Student: What chemical problem does this site on cellulose synthase from Acetobacteraceae pose?

Tutor: It mixes greasy side chains, exposed backbone and charges of both signs. A binder must cover the nonpolar patches without stranding polar groups. All structures and binding outcomes here are computational predictions, not measurements.

Student: The target sequence is: MSENTPADAMTAAYLARRGVSAQWRAFLRALVETLDAHLDEAGRASLMHIIGRRMAEAMPLRHCDTLSGLEAQVNEVLAGAEWGFCRLAVDTEARRLVITHAAAPSIGTGADAEGSWIGSVLEGLWGGWMAEQPGADPAMTVTVAAATPGETVLHYAKG

The 64-residue starting minibinder is: SELLEELKARIESFNEEEKELFEEAKQPLAIKAVMEFIMDEDDDEEAKAKFYSKILELFDKLKQ

Folding the sequences together gives this model.
Amino acid sequence: MSENTPADAMTAAYLARRGVSAQWRAFLRALVETLDAHLDEAGRASLMHIIGRRMAEAMPLRHCDTLSGLEAQVNEVLAGAEWGFCRLAVDTEARRLVITHAAAPSIGTGADAEGSWIGSVLEGLWGGWMAEQPGADPAMTVTVAAATPGETVLHYAKG
Amino acid sequence: SELLEELKARIESFNEEEKELFEEAKQPLAIKAVMEFIMDEDDDEEAKAKFYSKILELFDKLKQ
Repeated sequence: MSENTPADAMTAAYLARRGVSAQWRAFLRALVETLDAHLDEAGRASLMHIIGRRMAEAMPLRHCDTLSGLEAQVNEVLAGAEWGFCRLAVDTEARRLVITHAAAPSIGTGADAEGSWIGSVLEGLWGGWMAEQPGADPAMTVTVAAATPGETVLHYAKG
Repeated sequence: SELLEELKARIESFNEEEKELFEEAKQPLAIKAVMEFIMDEDDDEEAKAKFYSKILELFDKLKQ
């Protein structure tokens, strides 16, 4: 029986795919595959980033004073949207905020690095949310640093 | 900077319990303070020393 060494990549990927409603799964997969057929990688990433930004606009955060408050508020919003959960950590040496976003929905194709579509959406989403925070600066950007099935790590730093 | 190296040496000596507490000490940080740290135009080592000092102050309070 697999165990948690296991909450393993196979199990995480399975659960992430099940998280997308059956009513929508075939449509979203067809949509992604159609976009893949008509756009190069940069165009797809740009479109997904814009979609993420619009999602942030549709799910605004309440005012947050502390790092833990921001994490809690985002997790409330993510739970309501069924888009997973996050952890926020400051990397003092690299002078950046590390955003770990787990259990986001998965719509992948066999050829696509399964995280590239969702990763670009998450860049837009987090970019929009971070731009609303006190002290935000246009020179700061959100970028995907790493992706595995069920988990995307993003960095928020001076671009 | 001698201060930064001292602070880092202290942090590097933490046992597992202290490492966990150090990460917890970052959670009550003000968002604006984190943003200012990331964008701080001061010398990199000076910016880090100030920020580590702030975290360690919170760490010491949690340890009590």

For the first round, my colleague thinks Leu29Asn/Lys32Glu/Asp44Met binds more poorly than this parent sequence. Is that true?

Tutor: Yes, predicted binding is far poorer, with no reliable placement on the target. In the parent, binder Leu29 hydrogen-bonds backbone to backbone with target Leu67, Lys32 rests on target Pro134, and Asp44 forms a salt bridge with target Arg95. Methionine cannot make that bridge, but any of the changes could be responsible.

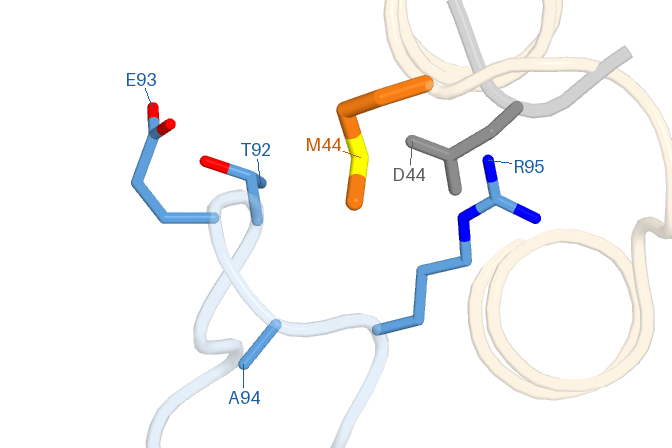
Asp44Met near target Glu93 and Arg95, with the old side chain gray, the new one orange and target residues blue. The close-ups each come from a single predicted structure, whose polar contacts are dashed; the text goes by what most predictions agree on, which may be fewer bonds.

Student: Does Leu29Phe/Ile31Leu/Phe51Tyr make the binder stickier?

Tutor: No, it is predicted to be much less sticky. Phe29 keeps the backbone bond. Ile31, in the binder's third helix, lies against target Cys64, Asp65, Thr66, Leu70 and Pro134. Leucine, branched differently, keeps Thr66 and Leu70 and reaches Gln133, but loses the other packing. Binder Tyr51 also leaves target Thr92, so the blame may be shared.

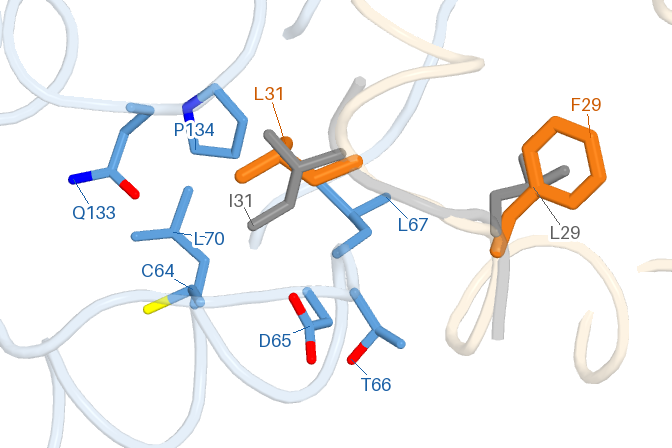
Ile31Leu and Leu29Phe beside target Asp65, Thr66, Leu67 and Leu70.

Student: Gln27Lys: keep or toss?

Tutor: Either, since predicted binding is about the same, and the parent stays. In the binder's second helix, lysine preserves glutamine's packing and backbone hydrogen bonds with target Ser68. The lost bond to target Leu88's backbone seems dispensable.

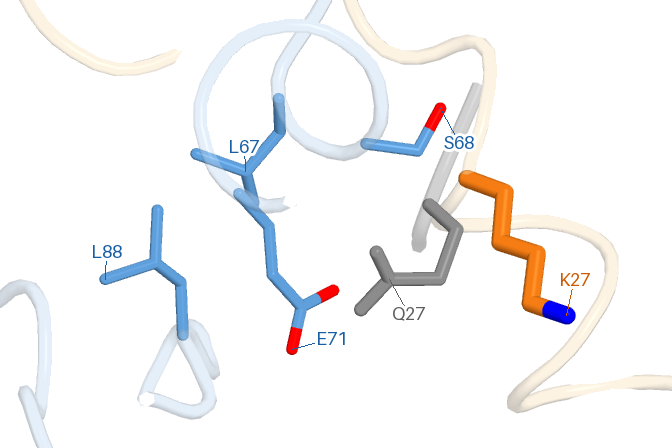
Gln27Lys near target Ser68, Glu71 and Leu88.

Student: True or false: Leu29Ser would favor binding.

Tutor: False; modelled binding is essentially unaffected. This binder loop residue holds target Leu67 through its backbone, which serine does too.

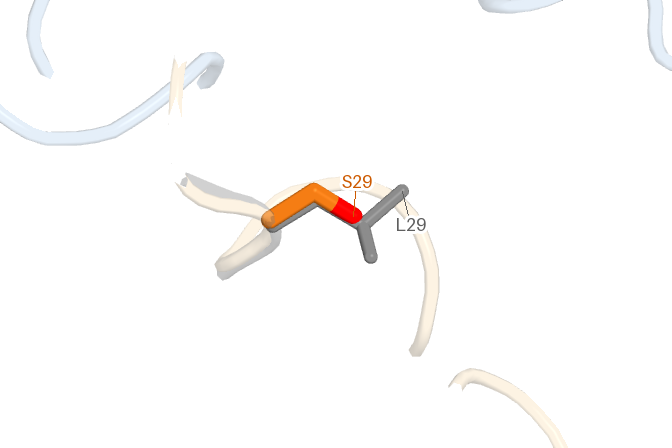
Leu29Ser, with no target residue close enough to draw.

Student: Does Phe51Tyr alone strengthen or weaken the complex?

Tutor: It weakens the predicted complex. Either ring, in the binder's fourth helix, covers target Val90 and Thr92, but with tyrosine the neighboring binder Tyr52 loses its hydrogen bond to target Glu93. The added hydroxyl may suit this largely nonpolar contact poorly.

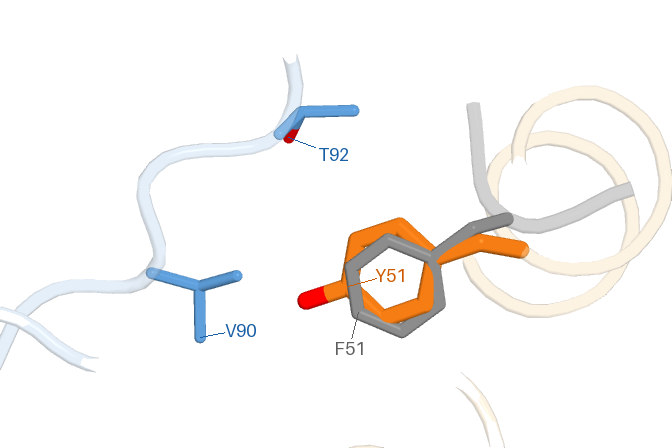
Phe51Tyr beside target Val90 and Thr92.

Student: Does Ala30Gln gain or lose affinity?

Tutor: Neither; computed affinity is conserved. Alanine in this binder loop only grazes target Asp65 and Thr66. Glutamine settles against Asp65, apparently adding little.

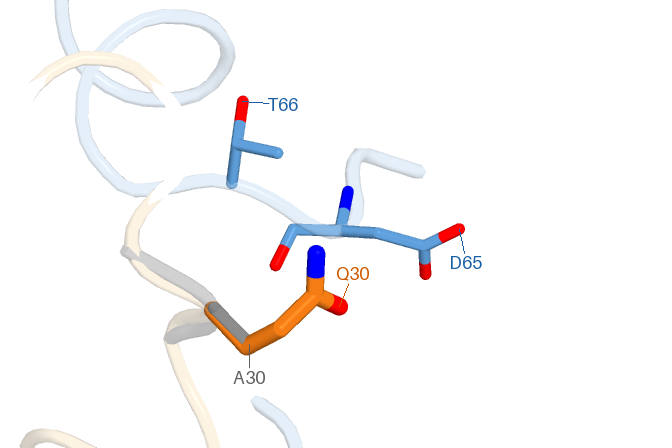
Ala30Gln near target Asp65 and Thr66.

Student: Is my colleague right that Lys26His/Gln27Leu/Phe37Lys binds more poorly?

Tutor: Yes, far more poorly in the prediction, which finds no convincing arrangement. Binder Lys26 normally hydrogen-bonds to target Val90's backbone, Gln27 holds target Ser68, and Phe37 covers target Val90, Thr92 and Arg95. Swapping that ring for a positive charge near arginine looks costly, though this round cannot isolate it.

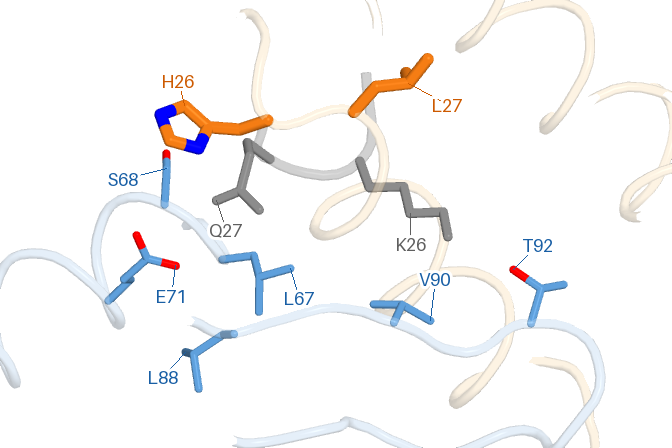
Gln27Leu and Lys26His overlaid on the parent's pose, near target Ser68, Leu88 and Val90.

Student: Does Ile31His/Val34Met/Ile38Pro make it stickier?

Tutor: No, predicted binding falls sharply, and no dependable pose emerges. All sit in the binder's third helix, where Ile31 meets the target around Leu70, Val34 touches target Val90, and Ile38 lies on target Arg96, Met140 and Ala157. Histidine adds polarity, methionine adds length and proline disrupts helices, so each is suspect.

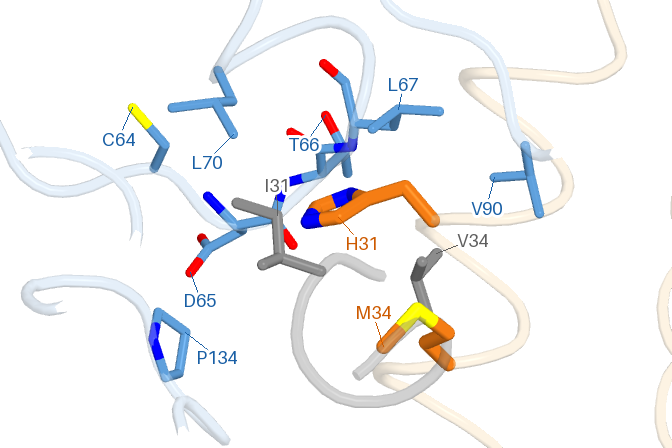
Ile31His and Val34Met overlaid on the parent's pose, near target Asp65, Leu70 and Val90.

Student: Keep or toss Lys32Arg?

Tutor: Keep; predicted binding improves, and this becomes the parent sequence. Arginine rests on target Pro134 as lysine does, perhaps helped by its broad, flat tip. Elsewhere, binder Met35 reaches target Met130, Asp42 replaces Asp44 as target Arg95's salt-bridge partner, and Lys8 loses its bridge to target Glu93. These shifts do not clearly explain the gain.

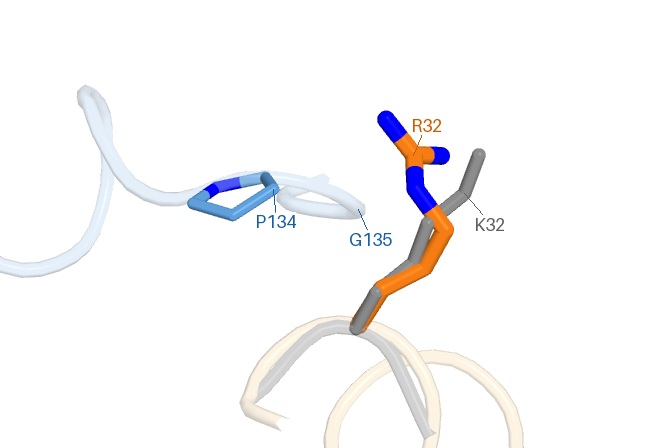
Lys32Arg beside target Pro134 and Gly135.

Student: True or false: Glu23Leu/Met39Leu/Phe51Trp would favor binding.

Tutor: False; it is expected to disfavor binding strongly, and the complex has no trustworthy pose. In the parent, binder Glu23 skims target Val90, Met39 lies against target Asp137, Met140 and Lys158, and Phe51 covers Val90. Tryptophan may be too bulky there, but it is never tried alone.

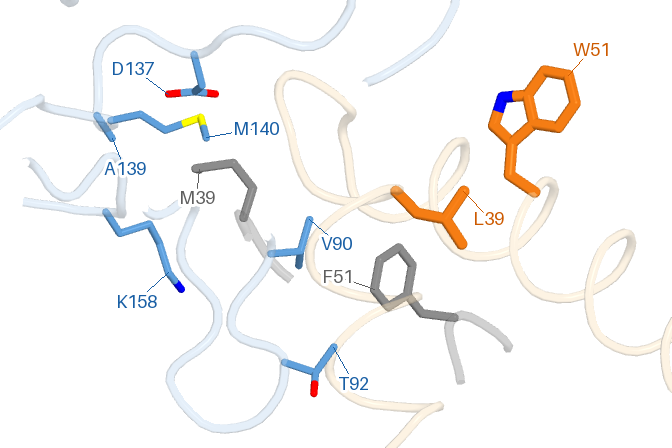
Met39Leu and Phe51Trp overlaid on the parent's pose, near target Val90, Thr92, Met140 and Lys158.

Student: Does Gln27Glu/Ala30Ser/Lys54Ile strengthen or weaken the complex?

Tutor: Neither, by prediction, so the parent stands. Binder Glu27 retains only part of glutamine's hydrogen bonding to target Ser68, Ser30 stays peripheral, and position 54 has no lasting target contact either way. Salt bridges reshuffle, possibly offsetting the losses.

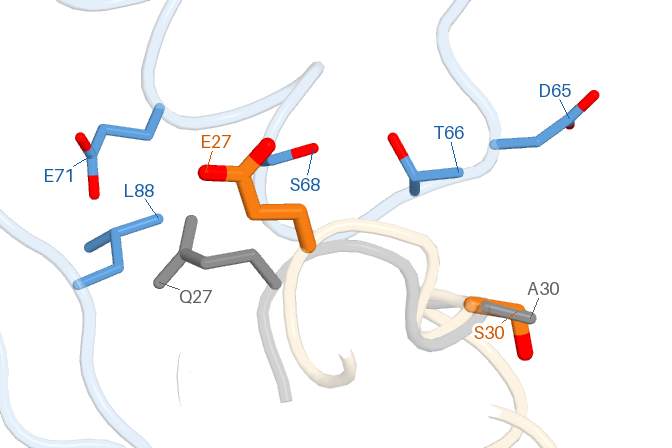
Gln27Glu and Ala30Ser near target Asp65, Thr66 and Ser68.

Student: Does Ile38Val gain or lose affinity?

Tutor: It loses predicted affinity. Valine still meets target Arg96 and Met140, and trades Ala157 for Arg95 and Tyr156, while binder Met35 slips off Met140. Being a carbon smaller, it probably fills this patch less well.

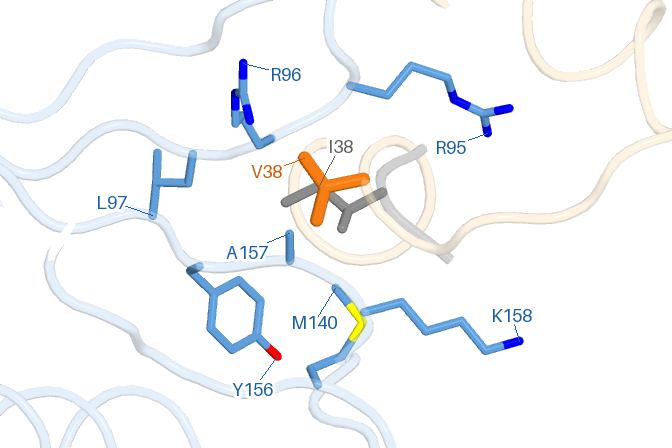
Ile38Val among target Arg96, Met140, Tyr156 and Ala157.

Student: My colleague expects Met35Ile to bind more poorly. Do you agree?

Tutor: No, predicted binding is comparable. The shorter isoleucine keeps target Gly135 and Tyr156 but gives up Met130, Gln133 and Met140. Binder Ile31 and Ile38, in the same helix, pick up packing that may compensate.

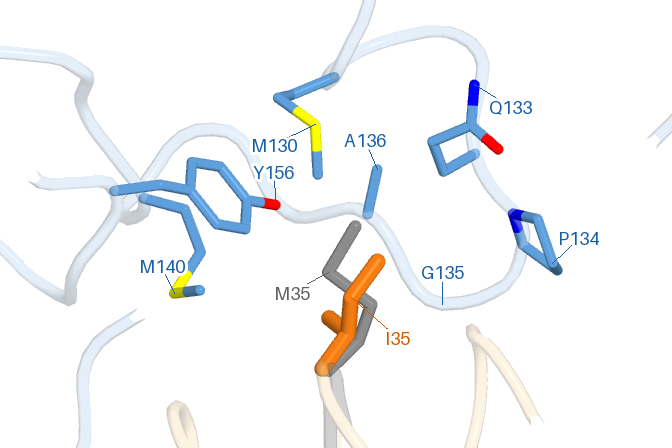
Met35Ile near target Gln133, Gly135 and Tyr156.

Student: Does Gln27Ser make the binder stickier?

Tutor: No, it is modelled as far less sticky, with no credible docking. Glutamine's hydrogen bonds to target Ser68 use the binder's backbone, yet the side chain evidently matters. Since lysine and glutamate are tolerated, serine may be too short, or may support the helix poorly.

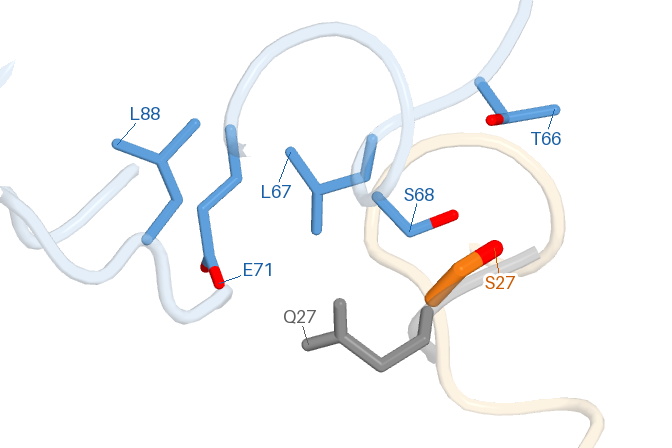
Gln27Ser overlaid on the parent's pose, near target Ser68, Glu71 and Leu88.

Student: Pro28Arg/Met39Leu/Tyr52His: keep or toss?

Tutor: Keep; computed binding improves, giving a new parent sequence. The changed binder residues retain their partners: Arg28 brushes target Thr66, Leu39 meets target Asp137, Met140 and Lys158, and His52 rests on target Thr92. Binder Lys26 and Phe37 gain packing on target Val90 as Val34 loses it, and Lys8 regains its bridge to target Glu93. Removing proline might steady the second helix, but no single change can take the credit.

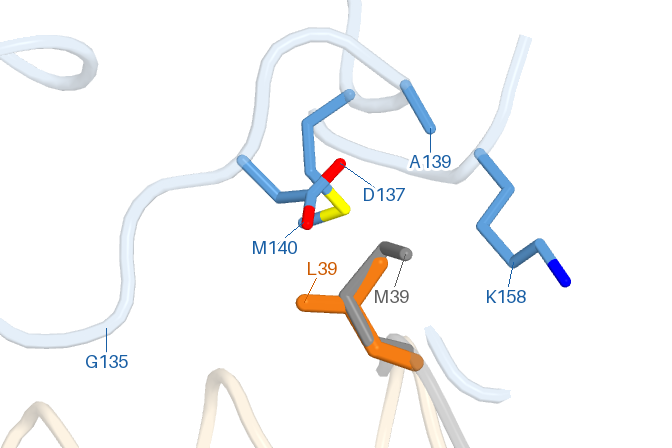
Met39Leu beside target Asp137, Met140 and Lys158.

Student: True or false: Arg28Asn/Leu29Tyr/Asp42Glu would favor binding.

Tutor: False; predicted binding drops steeply, leaving the pose uncertain. Binder Arg28 and Asp42 only graze target Thr66 and Arg95 respectively, and Leu29 binds through its backbone, so the contacts offer little explanation.

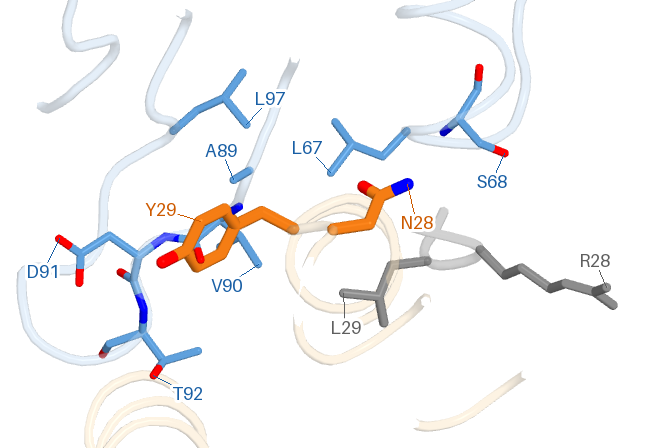
Leu29Tyr and Arg28Asn overlaid on the parent's pose, near target Leu67, Ser68 and Val90.

Student: Does Val34Ile strengthen or weaken the complex?

Tutor: It does neither in the model, and the parent stays. Binder Val34 hardly reaches target Val90, while isoleucine meets target Leu67. That greasy contact brings no evident benefit.

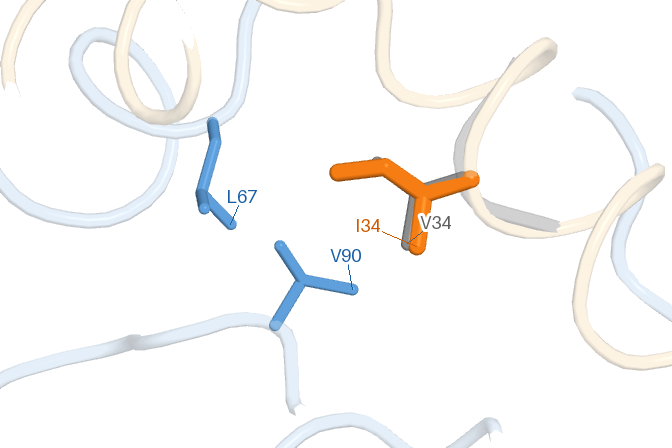
Val34Ile near target Leu67 and Val90.

Student: Which design comes out best?

Tutor: The one carrying Pro28Arg/Lys32Arg/Met39Leu/Tyr52His, predicted to bind far better than the start, with a confidently modelled interface. Its sequence is: SELLEELKARIESFNEEEKELFEEAKQRLAIRAVMEFILDEDDDEEAKAKFHSKILELFDKLKQ

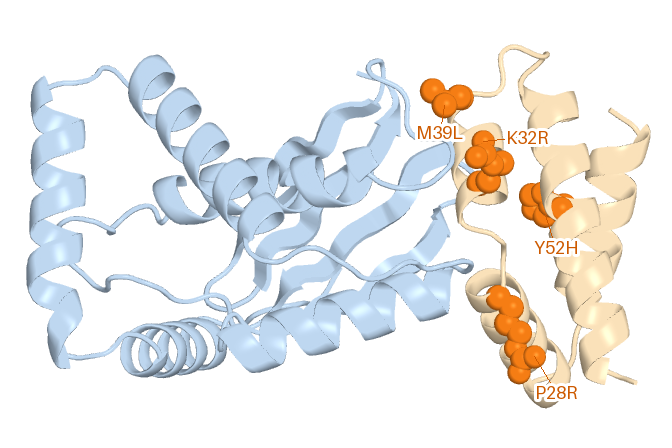
The final complex, with the target pale blue, the binder pale orange and side chains that differ from the start as orange spheres.

Student: So what does this target want from a binder?

Tutor: The predictions favor a largely nonpolar face formed by binder Ile31, Met35, Phe37, Ile38, Leu39 and Phe51, spanning target Leu70, Val90, Pro134, Met140 and Tyr156. Isoleucine beats valine at binder position 38, phenylalanine beats tyrosine at 51, and 35 accepts methionine or isoleucine. Arginine is preferred to lysine at 32, over target Pro134.

Binder positions 27, 29 and 31 make backbone hydrogen bonds to target Ser68, Leu67 and Asp65, with a long polar side chain favored at 27. The best design also pairs binder Lys8 and Lys48 with target Glu93, and Asp44 with target Arg95, though such bridges shift readily. Binder positions 30 and 34 tolerate modest changes.

The predictions argue against serine at 27, shrinking 38 and adding a hydroxyl at 51. Proline within the third helix and charge in place of Phe37 also look risky, though both appear only alongside other changes.